The target was a bacterial Clan AA aspartic protease.

Target sequence: MILTGRIDEKNQLWVSMTVGGLHSKQTIEALIDTGFNGELLLPLQIAIPLGLQLAGAAPYRLADGSISQQMLFTANIGWGTTSRTATVNVVNSDTALIGGGLLHGYILLVDFQKKQLVIKEPGVDEPSPSQPPSKKSKSSTLKKKGGK

Starting antibody Fv, with heavy (HC) and light (LC) chains each numbered sequentially: VH: QVQLQQSDAELVKPGASVKISCKASGYKSTNFAMHWVKQKPEQGLEWIGYIDSGFDDTKYNEKFKGKATLTADKSSSTAYMQLNSLTSEDSAVYFCKMADYDYWGQGTTLTVSS VL: DIVMTQSQKFMSTSLGNRVSVTCKASQNIYFKLAWFQQKPGQSPKTLIYSASFRFSGVPDRFTGSGSGTDFTLTINNVQSEDLAEYFCQQLDPQYLTFGGGTKLEIK

Structure prediction before any mutation:
Amino acid sequence: MILTGRIDEKNQLWVSMTVGGLHSKQTIEALIDTGFNGELLLPLQIAIPLGLQLAGAAPYRLADGSISQQMLFTANIGWGTTSRTATVNVVNSDTALIGGGLLHGYILLVDFQKKQLVIKEPGVDEPSPSQPPSKKSKSSTLKKKGGK
Amino acid sequence: QVQLQQSDAELVKPGASVKISCKASGYKSTNFAMHWVKQKPEQGLEWIGYIDSGFDDTKYNEKFKGKATLTADKSSSTAYMQLNSLTSEDSAVYFCKMADYDYWGQGTTLTVSS
Amino acid sequence: DIVMTQSQKFMSTSLGNRVSVTCKASQNIYFKLAWFQQKPGQSPKTLIYSASFRFSGVPDRFTGSGSGTDFTLTINNVQSEDLAEYFCQQLDPQYLTFGGGTKLEIK
């Protein structure tokens, strides 16, 4: 997987992705937040129409040091050009977040000078072996015949 | 590593149908998105459409609606493209392309000849 | 829909020269562009991803530049094995959009 994002004028790191639930799917812009330990955080207004499946609850430490229970959901996500299941925190916010849970196992490349952002699997950009042309034609197409 | 193996070259008559396969092997995600691309020697690369097994979704380039039908078999990690009502304009090399930049099938040459 | 335009269909050069292949997007695509090389009878191979990142094993004489709408693949010190067609591609999760291609001839 190689996923190309963008860096805005405020140096925020954005990635486009698809999120789907039982009822619908939507393409969203999500902010990379390495301080968020979960996988995906969705604003309530994005999450409700999707029909996400409840997966459980987990404790969450607030900025004042108190502990709160947050509801966790399951969604399908388009992550690069592949899809997977993700755990989703749903909160009253304006911005979707990609957390360390989704970034785990990937290389995050950030160039603030060029404003360039890439997420990739280790070694994915190694050249695939090219398939050489067959030296001898063993194709049955020249000997037979159309149809199925 | 992922490899995409396409079915063999086809020589068919006008009006026939053909079904081209593309089998993925290697790092098996339970879900895959497979794109199909047409290449004529003089016209470059044209995107036909994709099938996404994770969202049970297909999308077609408007030019190929009615010409191409995309299906997939998750259990065998194989995508299929059926081309109908073949004419000489359908003679081309057809590629499957998975999700990432470097996952291309070897190509399937289709020749439609009277 | 995004249209990718390669205005030069053919280019001819000599060994050791520098050549630049251009690609223009109909709207801002940021850095969401790849360059492919296709030699006769082969599948396309990725040279450059995310506009400027070289795949491992790609010679450093291949460089990608640009962002937004205007992109360039530069081949320095052209070698005989660089005889190929070069395509740009915009990546959208639900669309693949290709430039028309640029055939490089080496004399």

All structures and binding effects were predicted computationally, and none was measured.

Substitution of LC Tyr30 to Trp left predicted binding essentially unchanged. Both aromatic side chains at this CDR-L1 position lay against target Arg6, suggesting that the larger ring added little. Although HC Tyr27 gained a hydrogen bond to target Thr81, the starting Fv remained the working design.

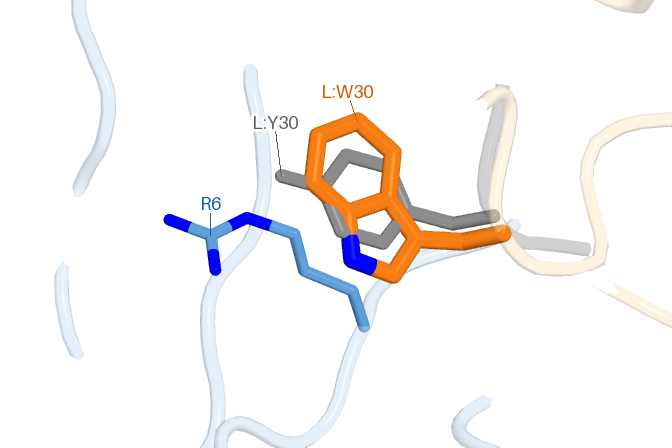
LC Tyr30 to Trp beside target Arg6, with the old side chain gray, the new one orange and the target blue. The close-ups each come from a single predicted structure, whose polar contacts are dashed; some don't hold up in repeat predictions, and the text doesn't count them.

A mutant combining HC Ala99 to Gly with LC Phe55 to Leu ranked about level with the working design and was not retained. In a shifted pose, the CDR-H3 glycine only grazed target Thr81, against which alanine had packed. The CDR-L2 leucine kept the contact with target Asp125 but lost that with Ile2. New packing between LC Ser56 and target Asp125 may have compensated.

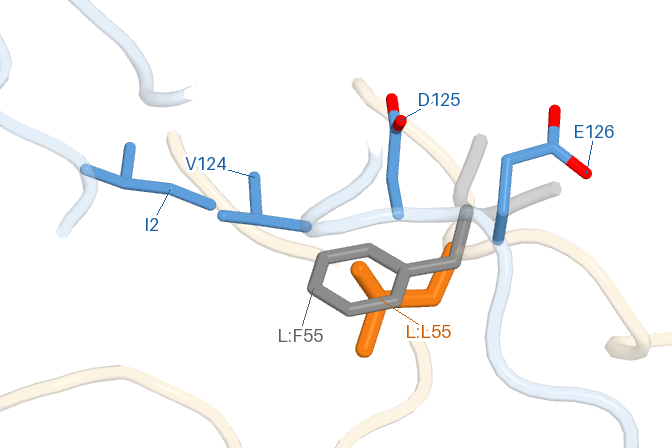
LC Phe55 to Leu near target Ile2 and Asp125.

Together, HC Asn31 to Asp, HC Tyr101 to Gln and LC Ser50 to Tyr greatly reduced predicted binding. Previously, HC Tyr101 had rested on target Ile2, LC Ser50 had hydrogen-bonded to target Thr4 and Gln116, and HC Asn31 had made only marginal contact. The mutant could not be placed reliably. Crowding by tyrosine in the small serine's site was plausible, but no single substitution could be blamed.

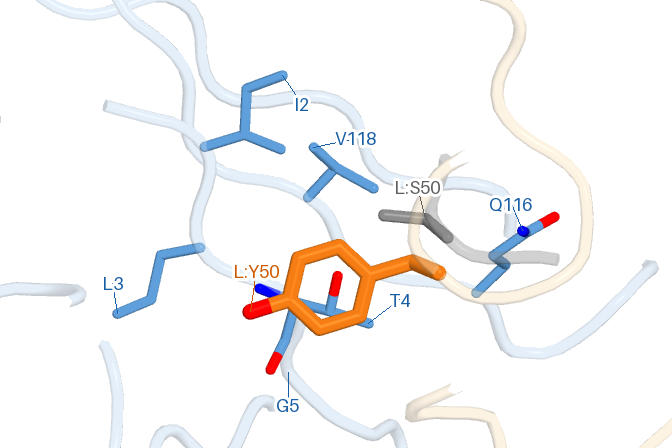
LC Ser50 to Tyr, overlaid on the earlier pose, near target Thr4 and Gln116.

The combination of HC Ala33 to Asn, HC Asp102 to Pro and LC Phe53 to Leu improved predicted binding and became the working design. As the pose shifted, the CDR-H1 asparagine packed against target Thr81, which alanine had scarcely reached, and the CDR-H3 proline made a nonpolar contact with target Val124. HC Asp100 also gained a backbone-to-backbone hydrogen bond with target Ile2. The leucine engaged target Leu109, Gln116 and Val118 more lightly than phenylalanine had. The individual contributions were not separated.

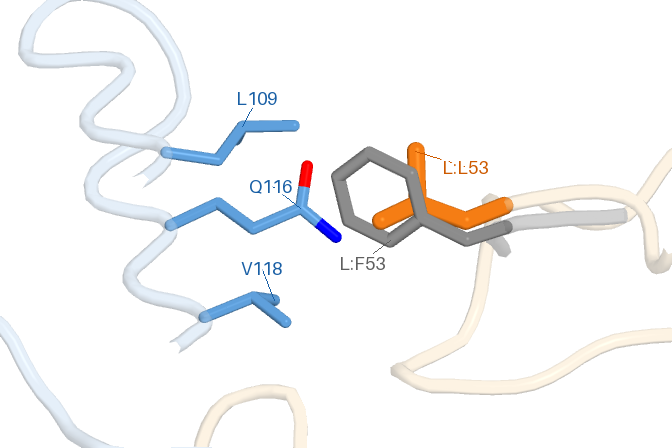
LC Phe53 to Leu facing target Leu109, Gln116 and Val118.

With HC Asn33 to His, LC Tyr49 to Ile and LC Phe55 to Tyr, the Fv was a poorer predicted binder. Histidine preserved packing against target Thr81. The framework isoleucine still met target Ile2 but, lacking a hydroxyl, lost the hydrogen bonds to target Lys120 and Asp125. In the altered pose, LC Tyr55 also left target Asp125, and hydrogen bonds to the target Glu126 backbone disappeared, suggesting a looser hold on this acidic loop.

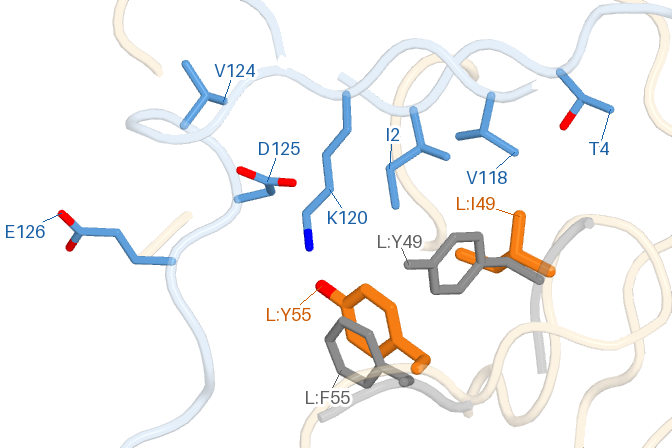
LC Tyr49 to Ile and LC Phe55 to Tyr near target Ile2, Lys120 and Asp125.

Pairing LC Phe31 to Thr with LC Phe55 to Leu gave a predicted gain, and both were carried forward. The CDR-L1 phenylalanine had lain across target Lys114, Lys115 and Gln116, whereas threonine only brushed them. Leucine maintained contact with target Asp125, and LC Ser50 and Ser56 gained packing against target Thr4 and Asp125, respectively. A small polar residue may have suited the lysine-bearing patch better, although neither substitution was tested alone.

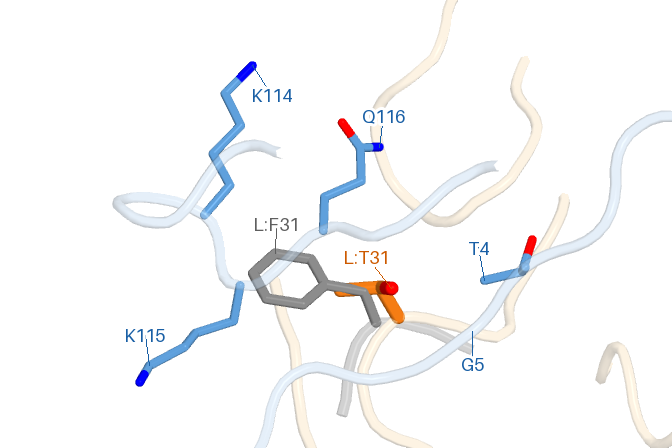
LC Phe31 to Thr beside target Lys114, Lys115 and Gln116.

The mutant carrying LC Tyr30 to Trp, LC Thr31 to Ser and LC Tyr49 to Arg ranked worse than this working design. Packing against target Arg6 and Ile2 persisted, while the serine and arginine added hydrogen bonds to the target backbone at Lys115 and Ile2, respectively. The contacts therefore did not explain the loss.

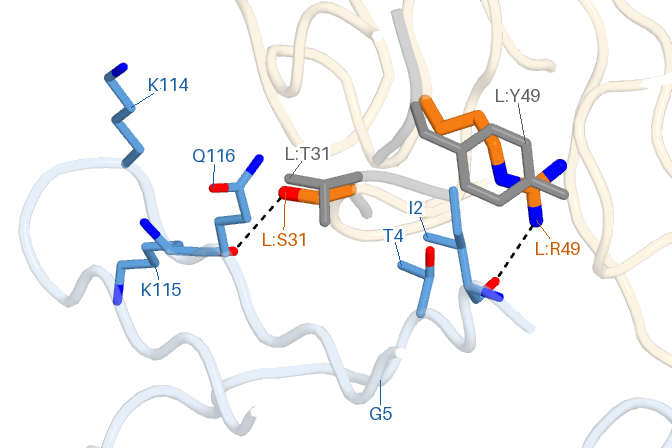
LC Thr31 to Ser and LC Tyr49 to Arg near target Ile2 and Lys115.

Introducing HC Tyr27 to Leu, HC Phe55 to Tyr and LC Leu55 to Asn was predicted to destabilize the complex. In CDR-H2, HC Phe55 had nestled among target Thr18, Lys25, Asn76, Ile77 and Gly78. Tyrosine met only target Gly20 and Lys25 in a shifted pose, perhaps because its hydroxyl fitted the original site poorly. HC Leu27 made no persistent contact where tyrosine had skimmed target Thr81 and Thr82, while LC Asn55 stayed against target Asp125.

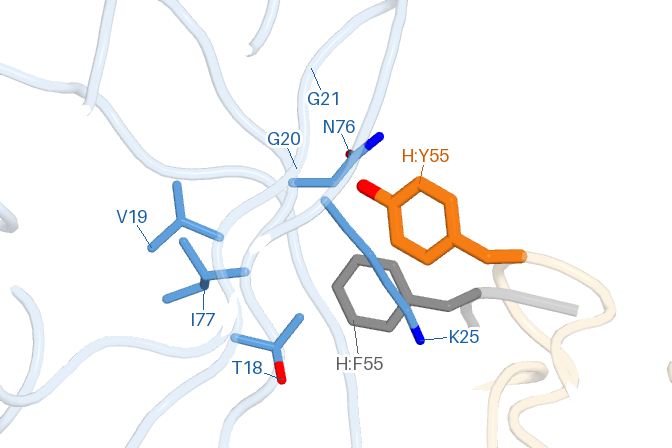
HC Phe55 to Tyr among target Thr18, Gly20, Lys25, Asn76 and Ile77.

The substitutions HC Asp57 to Gln and LC Leu91 to Arg produced a large predicted loss. The CDR-H2 aspartate had formed a salt bridge with target Lys25, which neutral glutamine could not reproduce. Arginine brought bulk and positive charge to a CDR-L3 position that had grazed target Thr4. Either could have contributed, but the mutant's binding geometry was too uncertain to interpret.

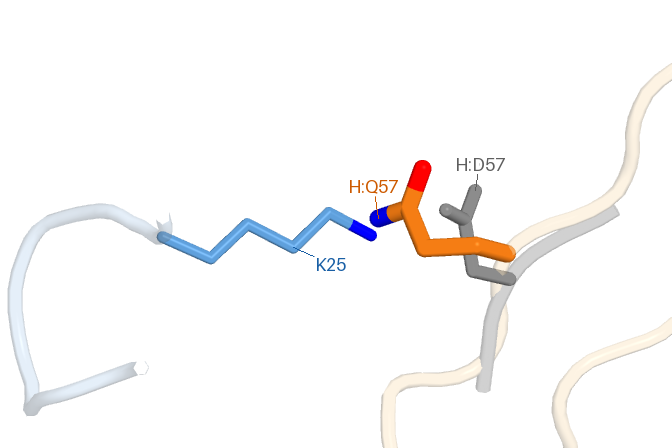
HC Asp57 to Gln, overlaid on the earlier pose, beside target Lys25.

A mutant with HC Ser29 to Trp, HC Asp57 to Phe and LC Ser56 to Asn ranked far worse and yielded no dependable model of the complex. It again removed the acidic partner of target Lys25. It also enlarged HC Ser29, near target Ser83, and LC Ser56, which had fitted against target Asp125 and Glu126 with a backbone hydrogen bond to the former. The recurring loss implicated the salt bridge without isolating it.

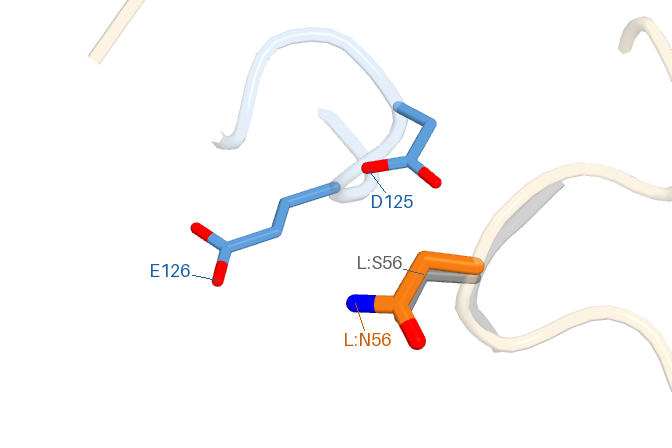
LC Ser56 to Asn, overlaid on the earlier pose, beside target Asp125 and Glu126.

When HC Ala99 to Ser, LC Leu53 to Phe and LC Leu91 to Asn were combined, predicted binding was reduced. The serine and asparagine, like their predecessors, made only glancing contact with target Thr81 and Thr4, respectively. The restored phenylalanine packed against target Leu109, Gln116 and Val118, but LC Ser50 lost its packing with target Thr4, so the larger ring may have disturbed its neighbours.

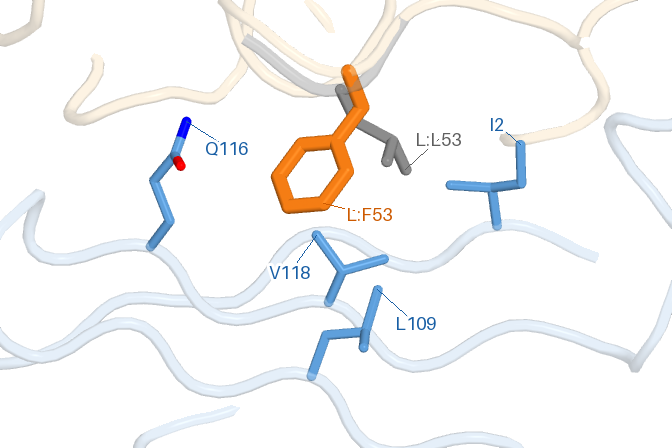
LC Leu53 to Phe facing target Leu109, Gln116 and Val118.

In CDR-H3, HC Asp100 to Leu with HC Tyr103 to Ile made a poorer predicted binder. Leucine kept the backbone pairing with target Ile2 and added packing against target Ile2 and Thr81. Isoleucine, however, lost tyrosine's hydrogen bonds to the target Val124 and Glu126 backbones and its contact with Pro127. The pose moved, and LC Ser50 lost its hydrogen bond to target Thr4. Added nonpolar contact apparently failed to offset these losses.

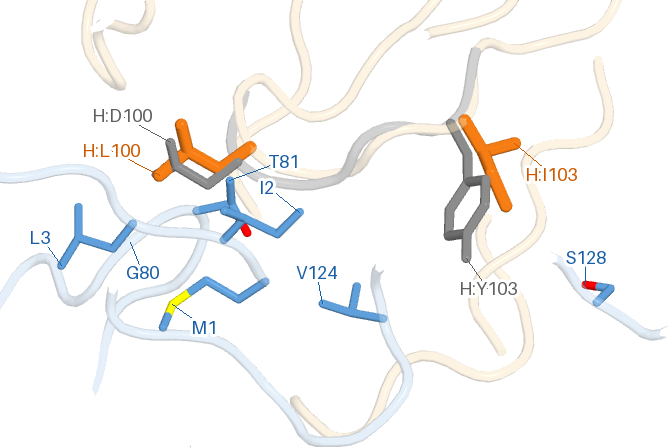
HC Asp100 to Leu and HC Tyr103 to Ile near target Ile2, Thr81 and Val124.

On its own, LC Leu53 to Phe ranked worse. Leucine had lightly contacted target Ile2, Gln116 and Val118, whereas the ring pressed against target Leu109, Lys120 and Asp125, and LC Lys32 lost contact with target Gly5. This isolated a preference for leucine, possibly because the rigid ring was harder to accommodate despite its fuller packing.

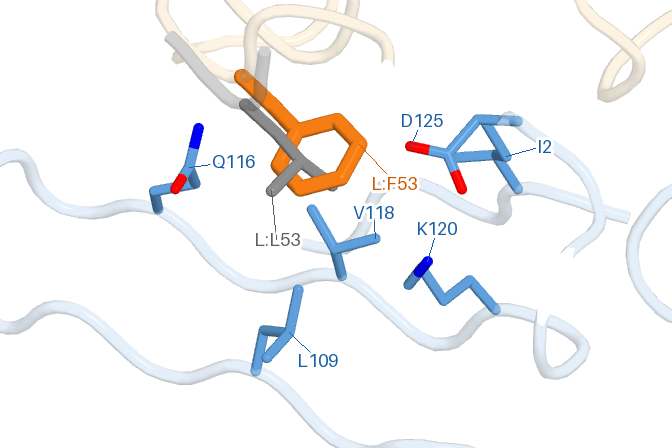
LC Leu53 to Phe near target Leu109, Lys120 and Asp125.

The single substitution HC Ala99 to Ser was predicted to stabilize the complex and was retained. Alanine had grazed target Thr81, and serine only skimmed Gly80 and Thr81. Nearby, however, HC Asn31 gained a hydrogen bond to target Ser83, HC Asn33 gained one to the target Thr81 backbone, and HC Met98 packed against that threonine. The benefit thus appeared indirect, and had presumably been masked by the accompanying LC substitutions in the earlier mutant.

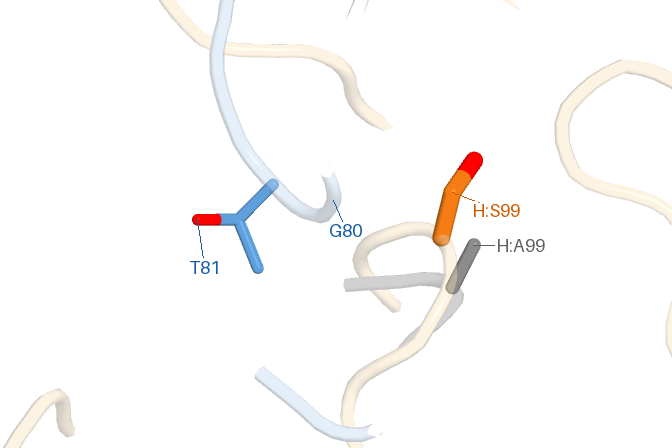
HC Ala99 to Ser beside target Gly80 and Thr81.

This mutant was the best design overall and ranked far better than the starting Fv. It carried HC Ala33 to Asn, Ala99 to Ser and Asp102 to Pro, together with LC Phe31 to Thr, Phe53 to Leu and Phe55 to Leu.

Final sequence: VH: QVQLQQSDAELVKPGASVKISCKASGYKSTNFNMHWVKQKPEQGLEWIGYIDSGFDDTKYNEKFKGKATLTADKSSSTAYMQLNSLTSEDSAVYFCKMSDYPYWGQGTTLTVSS VL: DIVMTQSQKFMSTSLGNRVSVTCKASQNIYTKLAWFQQKPGQSPKTLIYSASLRLSGVPDRFTGSGSGTDFTLTINNVQSEDLAEYFCQQLDPQYLTFGGGTKLEIK

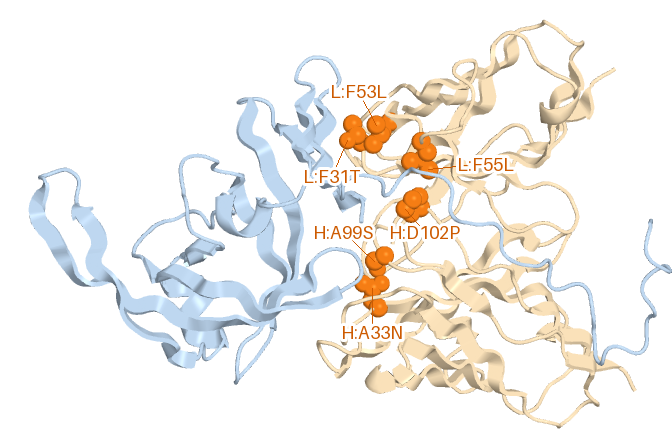
The final complex, with the target pale blue, the binder pale orange and the substituted side chains as orange spheres.

Overall, the predictions favored hydrogen-bonding side chains around target Gly80 to Ser83, supplied by HC Tyr27, Ser29, Asn31 and Asn33, with serine preferred to alanine at HC 99. The best design seated HC Phe55 against the target strands and paired acidic HC Asp57 with target Lys25. It held target Ile2 through the HC Asp100 backbone and the rings of HC Pro102 and LC Tyr49. HC Tyr103 and LC Ser56 bonded to the target backbone between Val124 and Glu126, while the small polar LC Ser50 and Ser52 engaged the patch formed by target Thr4 and Gln116.

The predictions also favored leucine over phenylalanine at LC 53 and, as a pair, the smaller threonine and leucine at LC 31 and 55. They argued against removing the HC Asp57 charge, replacing HC Phe55, HC Tyr103 or LC Tyr49, and enlarging LC Ser50 or Ser56, although each of these cautions rested on mutants with several substitutions.